Client: How does a small helical binder grip a site that combines an exposed tryptophan, charged arginines and a loop of glycines, serine and proline? The target is a PemK family protein from Halococcus.

Its sequence is: MTYQRGDVIWAVDPYRSGSNSRPWVLISNDSLPYADSEYIAMILTTKSHPGNRRLTASDWEYGGSPRTSYISPWTVGTIKHDQTRTVQGRLGVGVVEEVVGELESYIEAEESA

The starting minibinder is: GESLEERVEEVMDELLLLVLETGDRELQEAFLKHFDELYERAERILSSGDITEDEAARILYEEFLEEYQ

Computed backbone of the complex, before any changes:
């Protein structure tokens, strides 16, 4: 069983040794080479840094956050399925497309004038 | 040493995971609705001393189930 794009899942932070699980929104699609065992994901946080996307109740297809939460579009990681623990809910396609677009805006080459 | 706030946040994360793992949507909604109350209870339990975050989360989970099932 694999999760799908838009799922908010709890998984160990691969960049912190000994870290507890935390929530991630999955943004990758089935074209990812190891899509049956890996995901590309963005972190959820309770911190309102500039550029973070605030989540509201209407952003969730089901589930939700106990406190005001944000997606950090530049805080991206690869999550292995065997590092996942559980699902918190699912975000709608609109907010996922929005934050993927925000990430793209940070990594696309700038056009020459 | 972790701060009390950091310890409470750890308890609340573990408590949320226990609730999510039930698969019970009504219970999950109740957790979201009463989060601040549970946060204050976790803070009081940890402030009494002698208890780990895992133990505190288990106590709160059992109390929460009793109230909402």

Consultant: It has to cover nonpolar surface while leaving the polar groups a partner or access to water. At the start, binder helix 1 lies against the target's strand residues Trp10, Arg85, Thr86 and Gln88, and helix 2 follows the target loop from Tyr62 to Arg67. Every structure here is a computed model, and every outcome a prediction rather than a measurement. Each step is compared with the parent, the best design so far.

Client: What does p.Arg25Glu + p.Phe35Asp do to the binder?

Consultant: The modelled interface deteriorates. In the parent's helix 2, Arg25 rests on target Tyr62, and Phe35 on target Pro66 and Arg67. Carboxylates are probably poor substitutes against those rings, but the variant cannot be placed reliably, and the two effects cannot be separated.

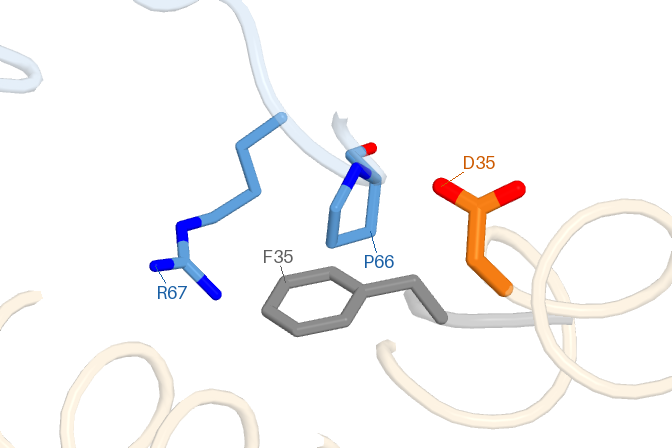
The p.Phe35Asp site, with the old side chain in gray, the new one in orange, and target Pro66 and Arg67 in blue. The close-ups each come from a single predicted structure, whose polar contacts are dashed; the text counts only contacts that most of the models share.

Client: And p.Glu21Lys + p.Phe31Tyr?

Consultant: That is predicted to be harmful. Binder Glu21, in helix 1, forms a salt bridge with target Arg85 and touches Thr86, while binder Phe31 meets target Pro66. Lysine could turn attraction into repulsion, though the new contacts are uncertain and the tyrosine may contribute.

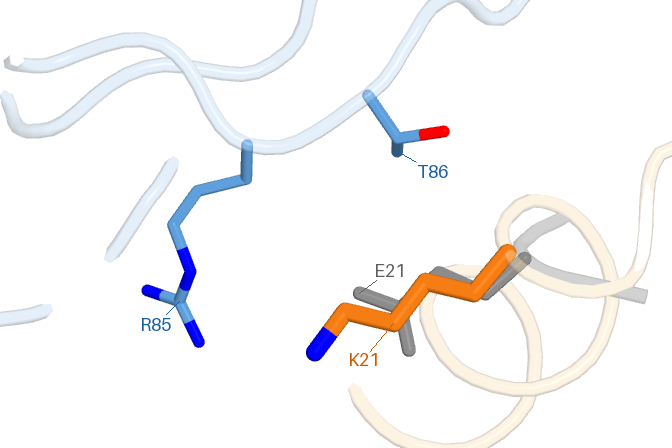
The p.Glu21Lys mutation beside target Arg85 and Thr86.

Client: What about p.Arg25Trp alone?

Consultant: Predicted affinity falls. The tryptophan lies against target Gly63 instead of Tyr62, and binder Leu32 loses contact with target Gly64. The bulky ring seems to disturb how this parent's helix 2 meets the loop.

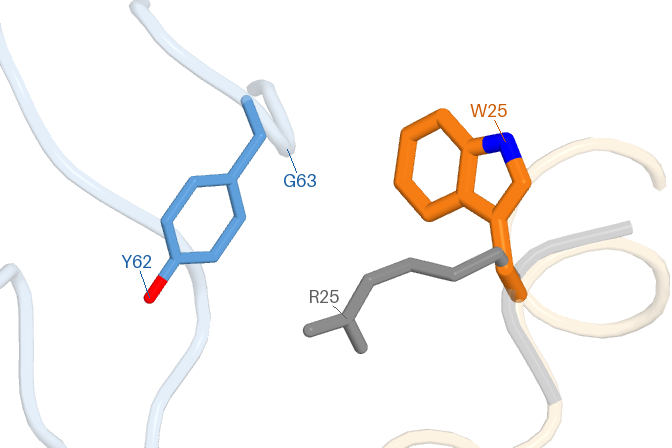
The p.Arg25Trp mutation with target Tyr62 and Gly63.

Client: How does p.Leu17Tyr + p.Glu21Asp + p.Arg25Gln + p.Asp36Glu fare?

Consultant: It brings a large predicted loss. Binder Leu17 normally sits against target Trp10 and Arg85, where tyrosine may be too big. The shorter Asp21 may not reach target Arg85, and Gln25 replaces the partner of target Tyr62, while binder Asp36 has no lasting contact to lose. With no dependable arrangement for the variant, these remain guesses.

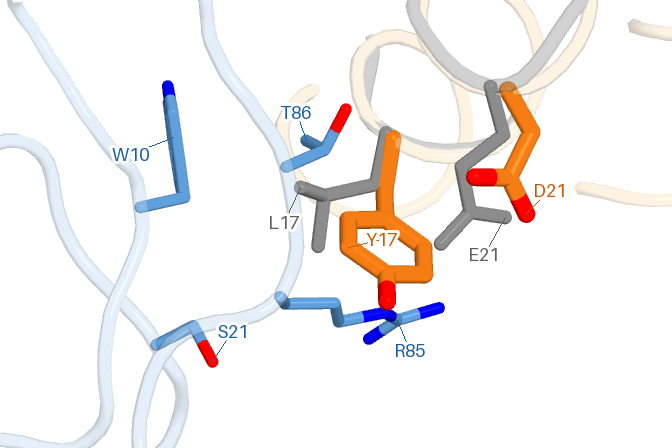
The p.Leu17Tyr + p.Glu21Asp mutations, overlaid on the parent's pose, with target Trp10, Ser21, Arg85 and Thr86.

Client: What comes of p.Glu10Gln + p.Leu20Arg + p.Phe31Leu + p.Tyr39Phe?

Consultant: The set is computed to be strongly unfavorable, and its position on the target is unresolved. In the parent, Glu10 and Tyr39 only graze target Asn20 and Arg67, respectively. Likelier causes are binder Arg20, which brings a long, charged chain to leucine's place against target Thr86 and Gln88, and the removal of the binder's Phe31 ring from target Pro66.

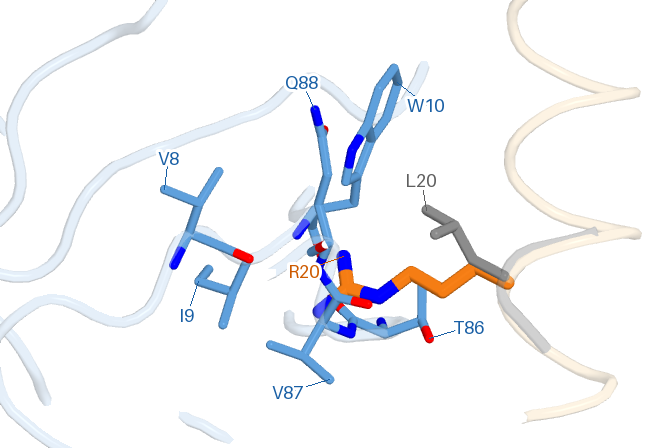
The p.Leu20Arg mutation, overlaid on the parent's pose, near target Trp10, Thr86, Val87 and Gln88.

Client: And p.Arg25Glu by itself?

Consultant: Predicted affinity falls steeply. Arginine can lay its flat, positive end against an aromatic ring such as target Tyr62, an interaction glutamate cannot reproduce. That is a plausible cause, although the variant gives no trustworthy geometry to confirm it.

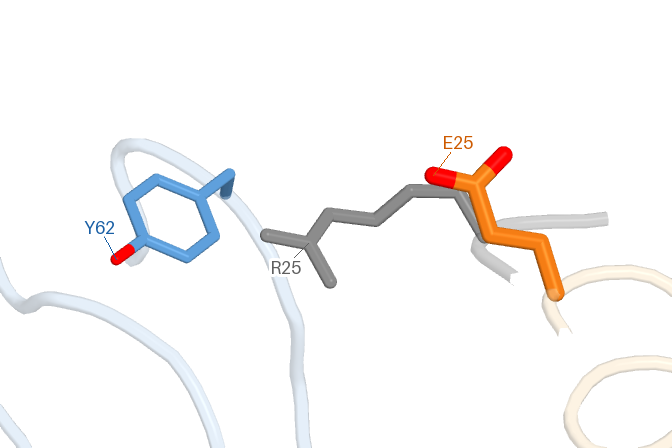
The p.Arg25Glu mutation next to target Tyr62.

Client: What does p.Glu10Asn do?

Consultant: It is predicted to be harmless, with no gain either. Binder Glu10 only brushes target Asn20, and asparagine finds no regular partner, so little changes. The starting design remains the parent.

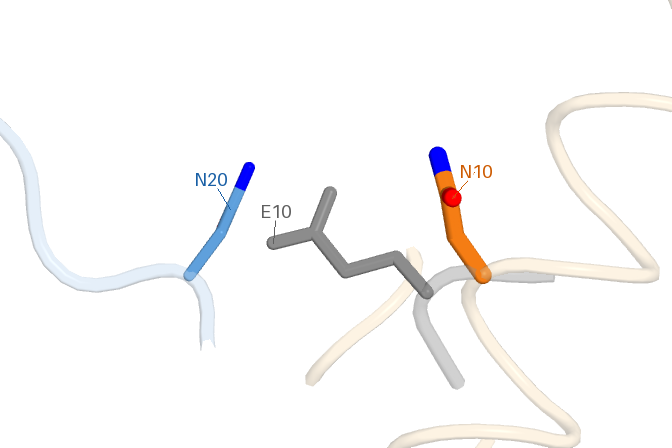
The p.Glu10Asn mutation near target Asn20.

Client: What about p.Gln28Tyr?

Consultant: The modelled interface improves greatly. Gln28, in binder helix 2, makes no consistent contact. Tyrosine settles against target Gly63 and Gln88, and hydrogen-bonds to both Gln88 and the backbone of Gly64. Glycines leave their backbone accessible, which probably suits a flat ring tipped with a hydroxyl, and this one side chain spans loop and strand. The mutation is carried forward.

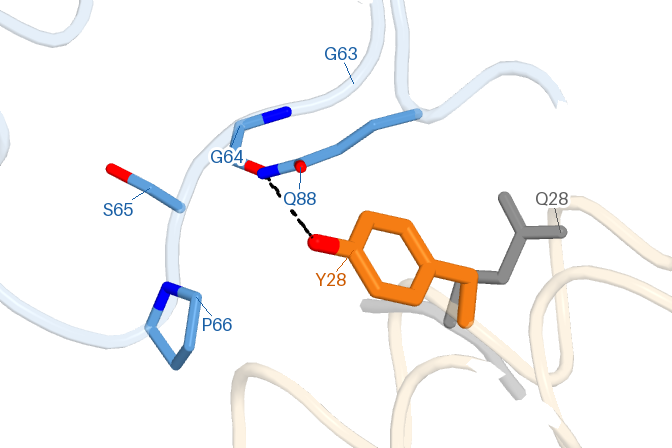
The p.Gln28Tyr mutation among target Gly63, Gly64, Ser65, Pro66 and Gln88.

Client: On that parent, how does p.Glu10Ala + p.Leu16Met + p.Leu32Tyr + p.Tyr39His do?

Consultant: It is a predicted loss. Binder Met16 keeps leucine's contacts with target Trp10 and Pro66, Tyr32 adds a hydrogen bond to the target's Ser65 backbone, and binder Asp13 gains a salt bridge with target Arg67. However, binder Tyr28 loses target Gln88, Phe31 leaves target Pro66, and positions 10 and 39 disengage. The new polar links apparently do not repay the disruption around them.

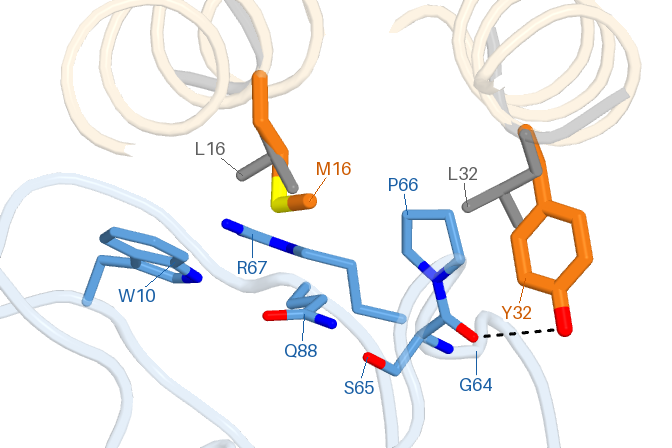
The p.Leu32Tyr + p.Leu16Met mutations with target Trp10, Gly64 to Arg67, and Gln88.

Client: And p.Glu2Leu + p.Arg25Trp?

Consultant: The pair is predicted to be very harmful. Binder Glu2 is in a loop with no stable target contact, so suspicion falls on removing arginine from target Tyr62. The variant's placement is too uncertain to show what tryptophan does instead.

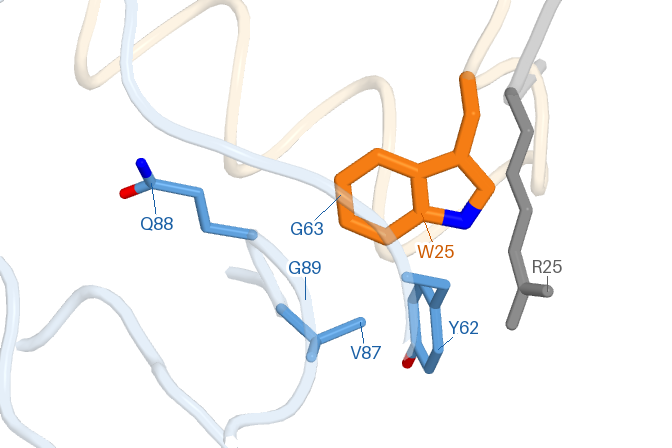
The p.Arg25Trp mutation, overlaid on the parent's pose, with target Tyr62, Gly63 and Gln88.

Client: What happens with p.Phe35Tyr?

Consultant: Predicted affinity is essentially unchanged. Either ring covers target Pro66 and Arg67, and the added hydroxyl makes no hydrogen bond to the target here. The parent keeps phenylalanine.

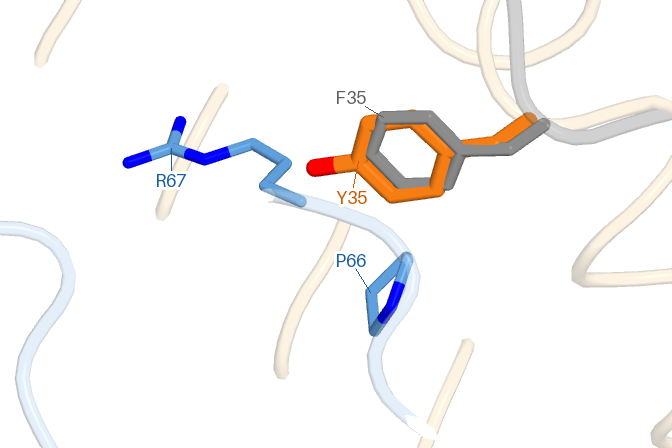
The p.Phe35Tyr mutation beside target Pro66 and Arg67.

Client: What about p.Arg25Trp alone, now that the binder has Tyr28?

Consultant: The modelled interface deteriorates sharply. No reliable arrangement emerges to replace arginine's contact with target Tyr62, so tryptophan is enough to cause the loss without a mutation at binder position 2. It might compete with binder Tyr28 for space near target Gly63 in this parent, but that is conjecture.

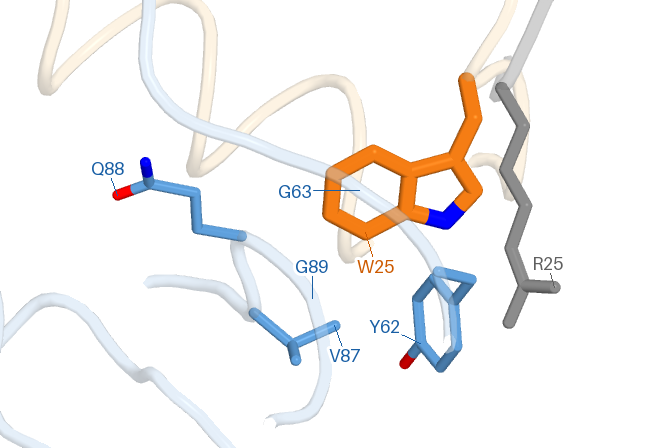
The p.Arg25Trp mutation, superimposed on the parent's pose, near target Tyr62, Gly63 and Val87 to Gly89.

Client: How does p.Leu16Gln + p.Leu32Ile turn out?

Consultant: Predicted affinity rises. Binder Gln16 still lies against target Trp10 and Pro66, and Ile32 still covers target Gly64, Ser65 and Pro66. What is new is that binder Tyr28 also presses against target Gly64. A subtly closer fit to the loop is possible, but the contacts explain little and single out neither mutation. Both pass into the parent.

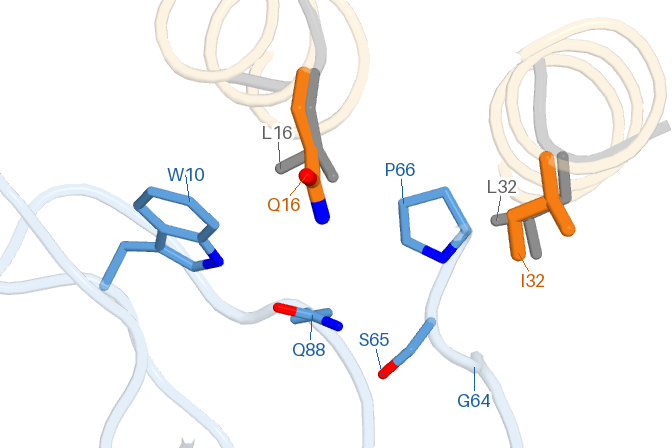
The p.Leu32Ile + p.Leu16Gln mutations with target Trp10, Gly64 to Pro66, and Gln88.

Client: And p.Leu17Ile + p.Glu21Gln + p.Phe35Tyr + p.Tyr39Arg?

Consultant: This step is computed to be favorable. Binder Ile17 keeps target Trp10 and Arg85 and adds Thr86. Binder Gln21 gives up the salt bridge and its Thr86 contact for a hydrogen bond to the target's Arg85 backbone, and Tyr35 now hydrogen-bonds to target Arg67. Binder Arg39, replacing a tyrosine that is disengaged in this parent, puts positive charge near that same arginine, so it may be a cost that the others offset. All four are kept, with individual credit unknown.

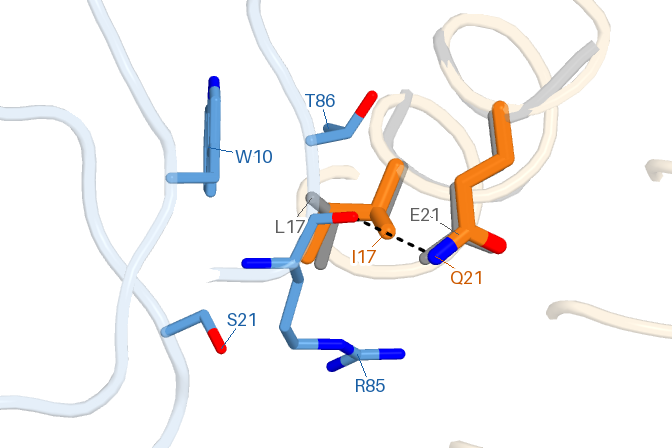
The p.Leu17Ile + p.Glu21Gln mutations beside target Trp10, Ser21, Arg85 and Thr86.

Client: What does p.Glu14Tyr + p.Ile17Met + p.Tyr28Gln + p.Arg39Gln give?

Consultant: A large predicted loss. Binder Gln28 loses the tyrosine's packing and hydrogen bonds at the target's glycines and Gln88. Binder Tyr14 trades a salt bridge with target Arg85 for a hydrogen bond to Asn20, and binder Gln21 loses its backbone bond. Met17 additionally reaches target Ser21, while Gln39 just skims target Arg67. Given its earlier effect alone, position 28 probably accounts for much of the damage.

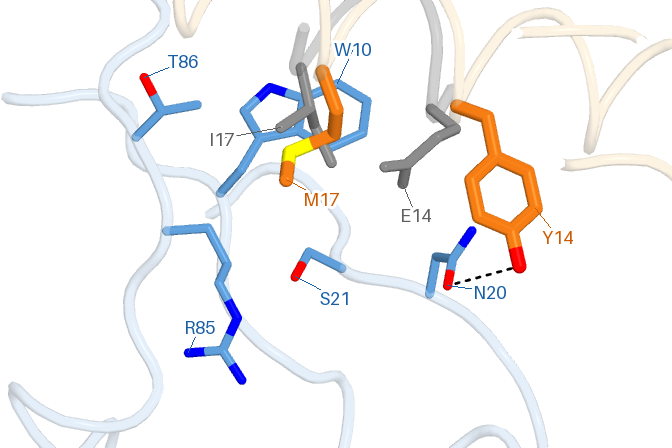
The p.Ile17Met + p.Glu14Tyr mutations with target Trp10, Asn20, Ser21, Arg85 and Thr86.

Client: What about p.Glu9Asn + p.Gln16Ala + p.Leu20Met + p.Arg25Lys?

Consultant: The modelled interface deteriorates. Binder Glu9 forms a salt bridge with target Arg67 in this parent, which neutral asparagine cannot do. Ala16 no longer reaches target Trp10 or Pro66, and binder Phe31 also leaves that proline. Met20 adds contact with target Trp10 and Lys25 stays on target Tyr62, so the shortened side chains at 9 and 16 look the likelier causes.

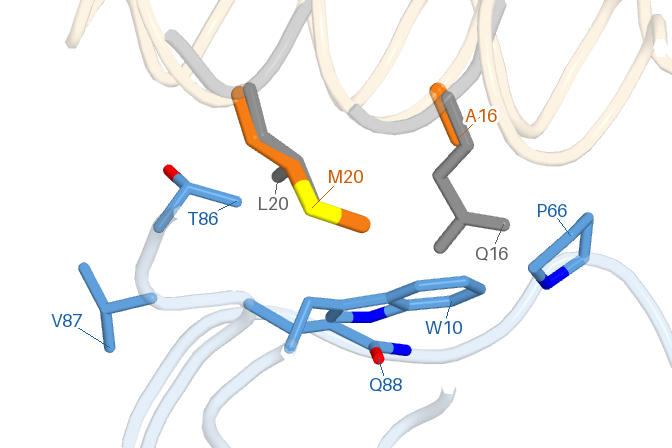
The p.Leu20Met + p.Gln16Ala mutations near target Trp10, Pro66 and Thr86 to Gln88.

Client: And p.Leu4Glu + p.Arg25Trp?

Consultant: The pair is computed to be neutral, so the parent stands. Binder position 4 has no persistent contact either way. Trp25 now keeps target Tyr62 and also reaches Gly63 and Gln88. Retaining Tyr62 may be why it is tolerated here, even beside binder Tyr28, so its effect seems to depend on the surrounding sequence.

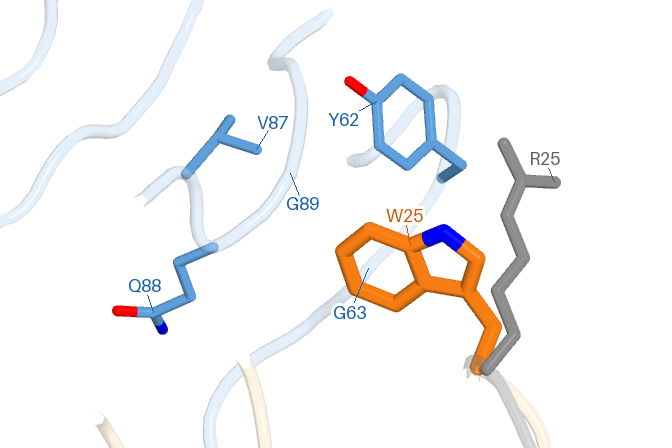
The p.Arg25Trp mutation among target Tyr62, Gly63 and Val87 to Gly89.

Client: Which design comes out best overall?

Consultant: The one carrying p.Leu16Gln + p.Leu17Ile + p.Glu21Gln + p.Gln28Tyr + p.Leu32Ile + p.Phe35Tyr + p.Tyr39Arg. It shows a large predicted gain over the start, and its interface is modelled with confidence.

Its sequence is: GESLEERVEEVMDELQILVLQTGDRELYEAFIKHYDELRERAERILSSGDITEDEAARILYEEFLEEYQ

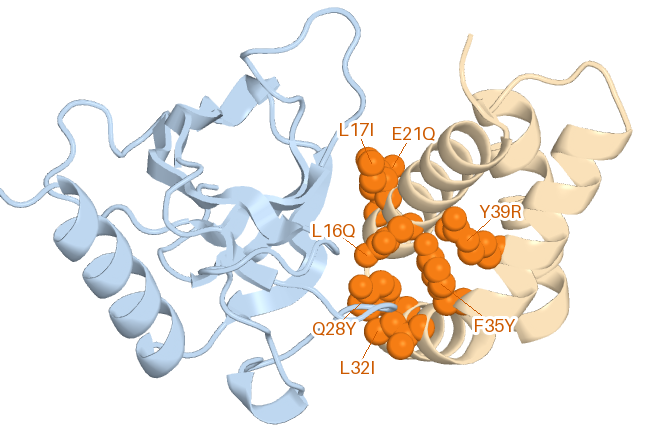
The whole final complex, with the target in pale blue, the binder in pale orange, and side chains that differ from the start as orange spheres.

Client: So what does this target want from a binder?

Consultant: The predictions most clearly favor tyrosine at binder position 28, lying on target Gly63 and Gly64 and hydrogen-bonding to the Gly64 backbone and Gln88. Elsewhere on helix 2, they favor arginine at 25 against target Tyr62, aromatic rings at 31 and 35 around target Pro66, and a branched aliphatic side chain at 32 along the loop.

On helix 1, the evidence comes mostly from combined mutations and is less certain. The favored pattern has branched nonpolar residues at 17 and 20 over the target's strands, a side chain at 16 long enough to reach target Trp10 and Pro66, and glutamine or glutamate at 21 beside target Arg85. Glutamates at 9 and 14 pair with target Arg67 and Arg85, respectively.

The predictions argue against glutamate at 25, and tryptophan there is neutral at best. More tentatively, they disfavor positive charge at 20 or 21, aspartate at 35, tyrosine at 17 and alanine at 16. They also disfavor adding contacts at the expense of binder Tyr28's hold on the target's loop and strand.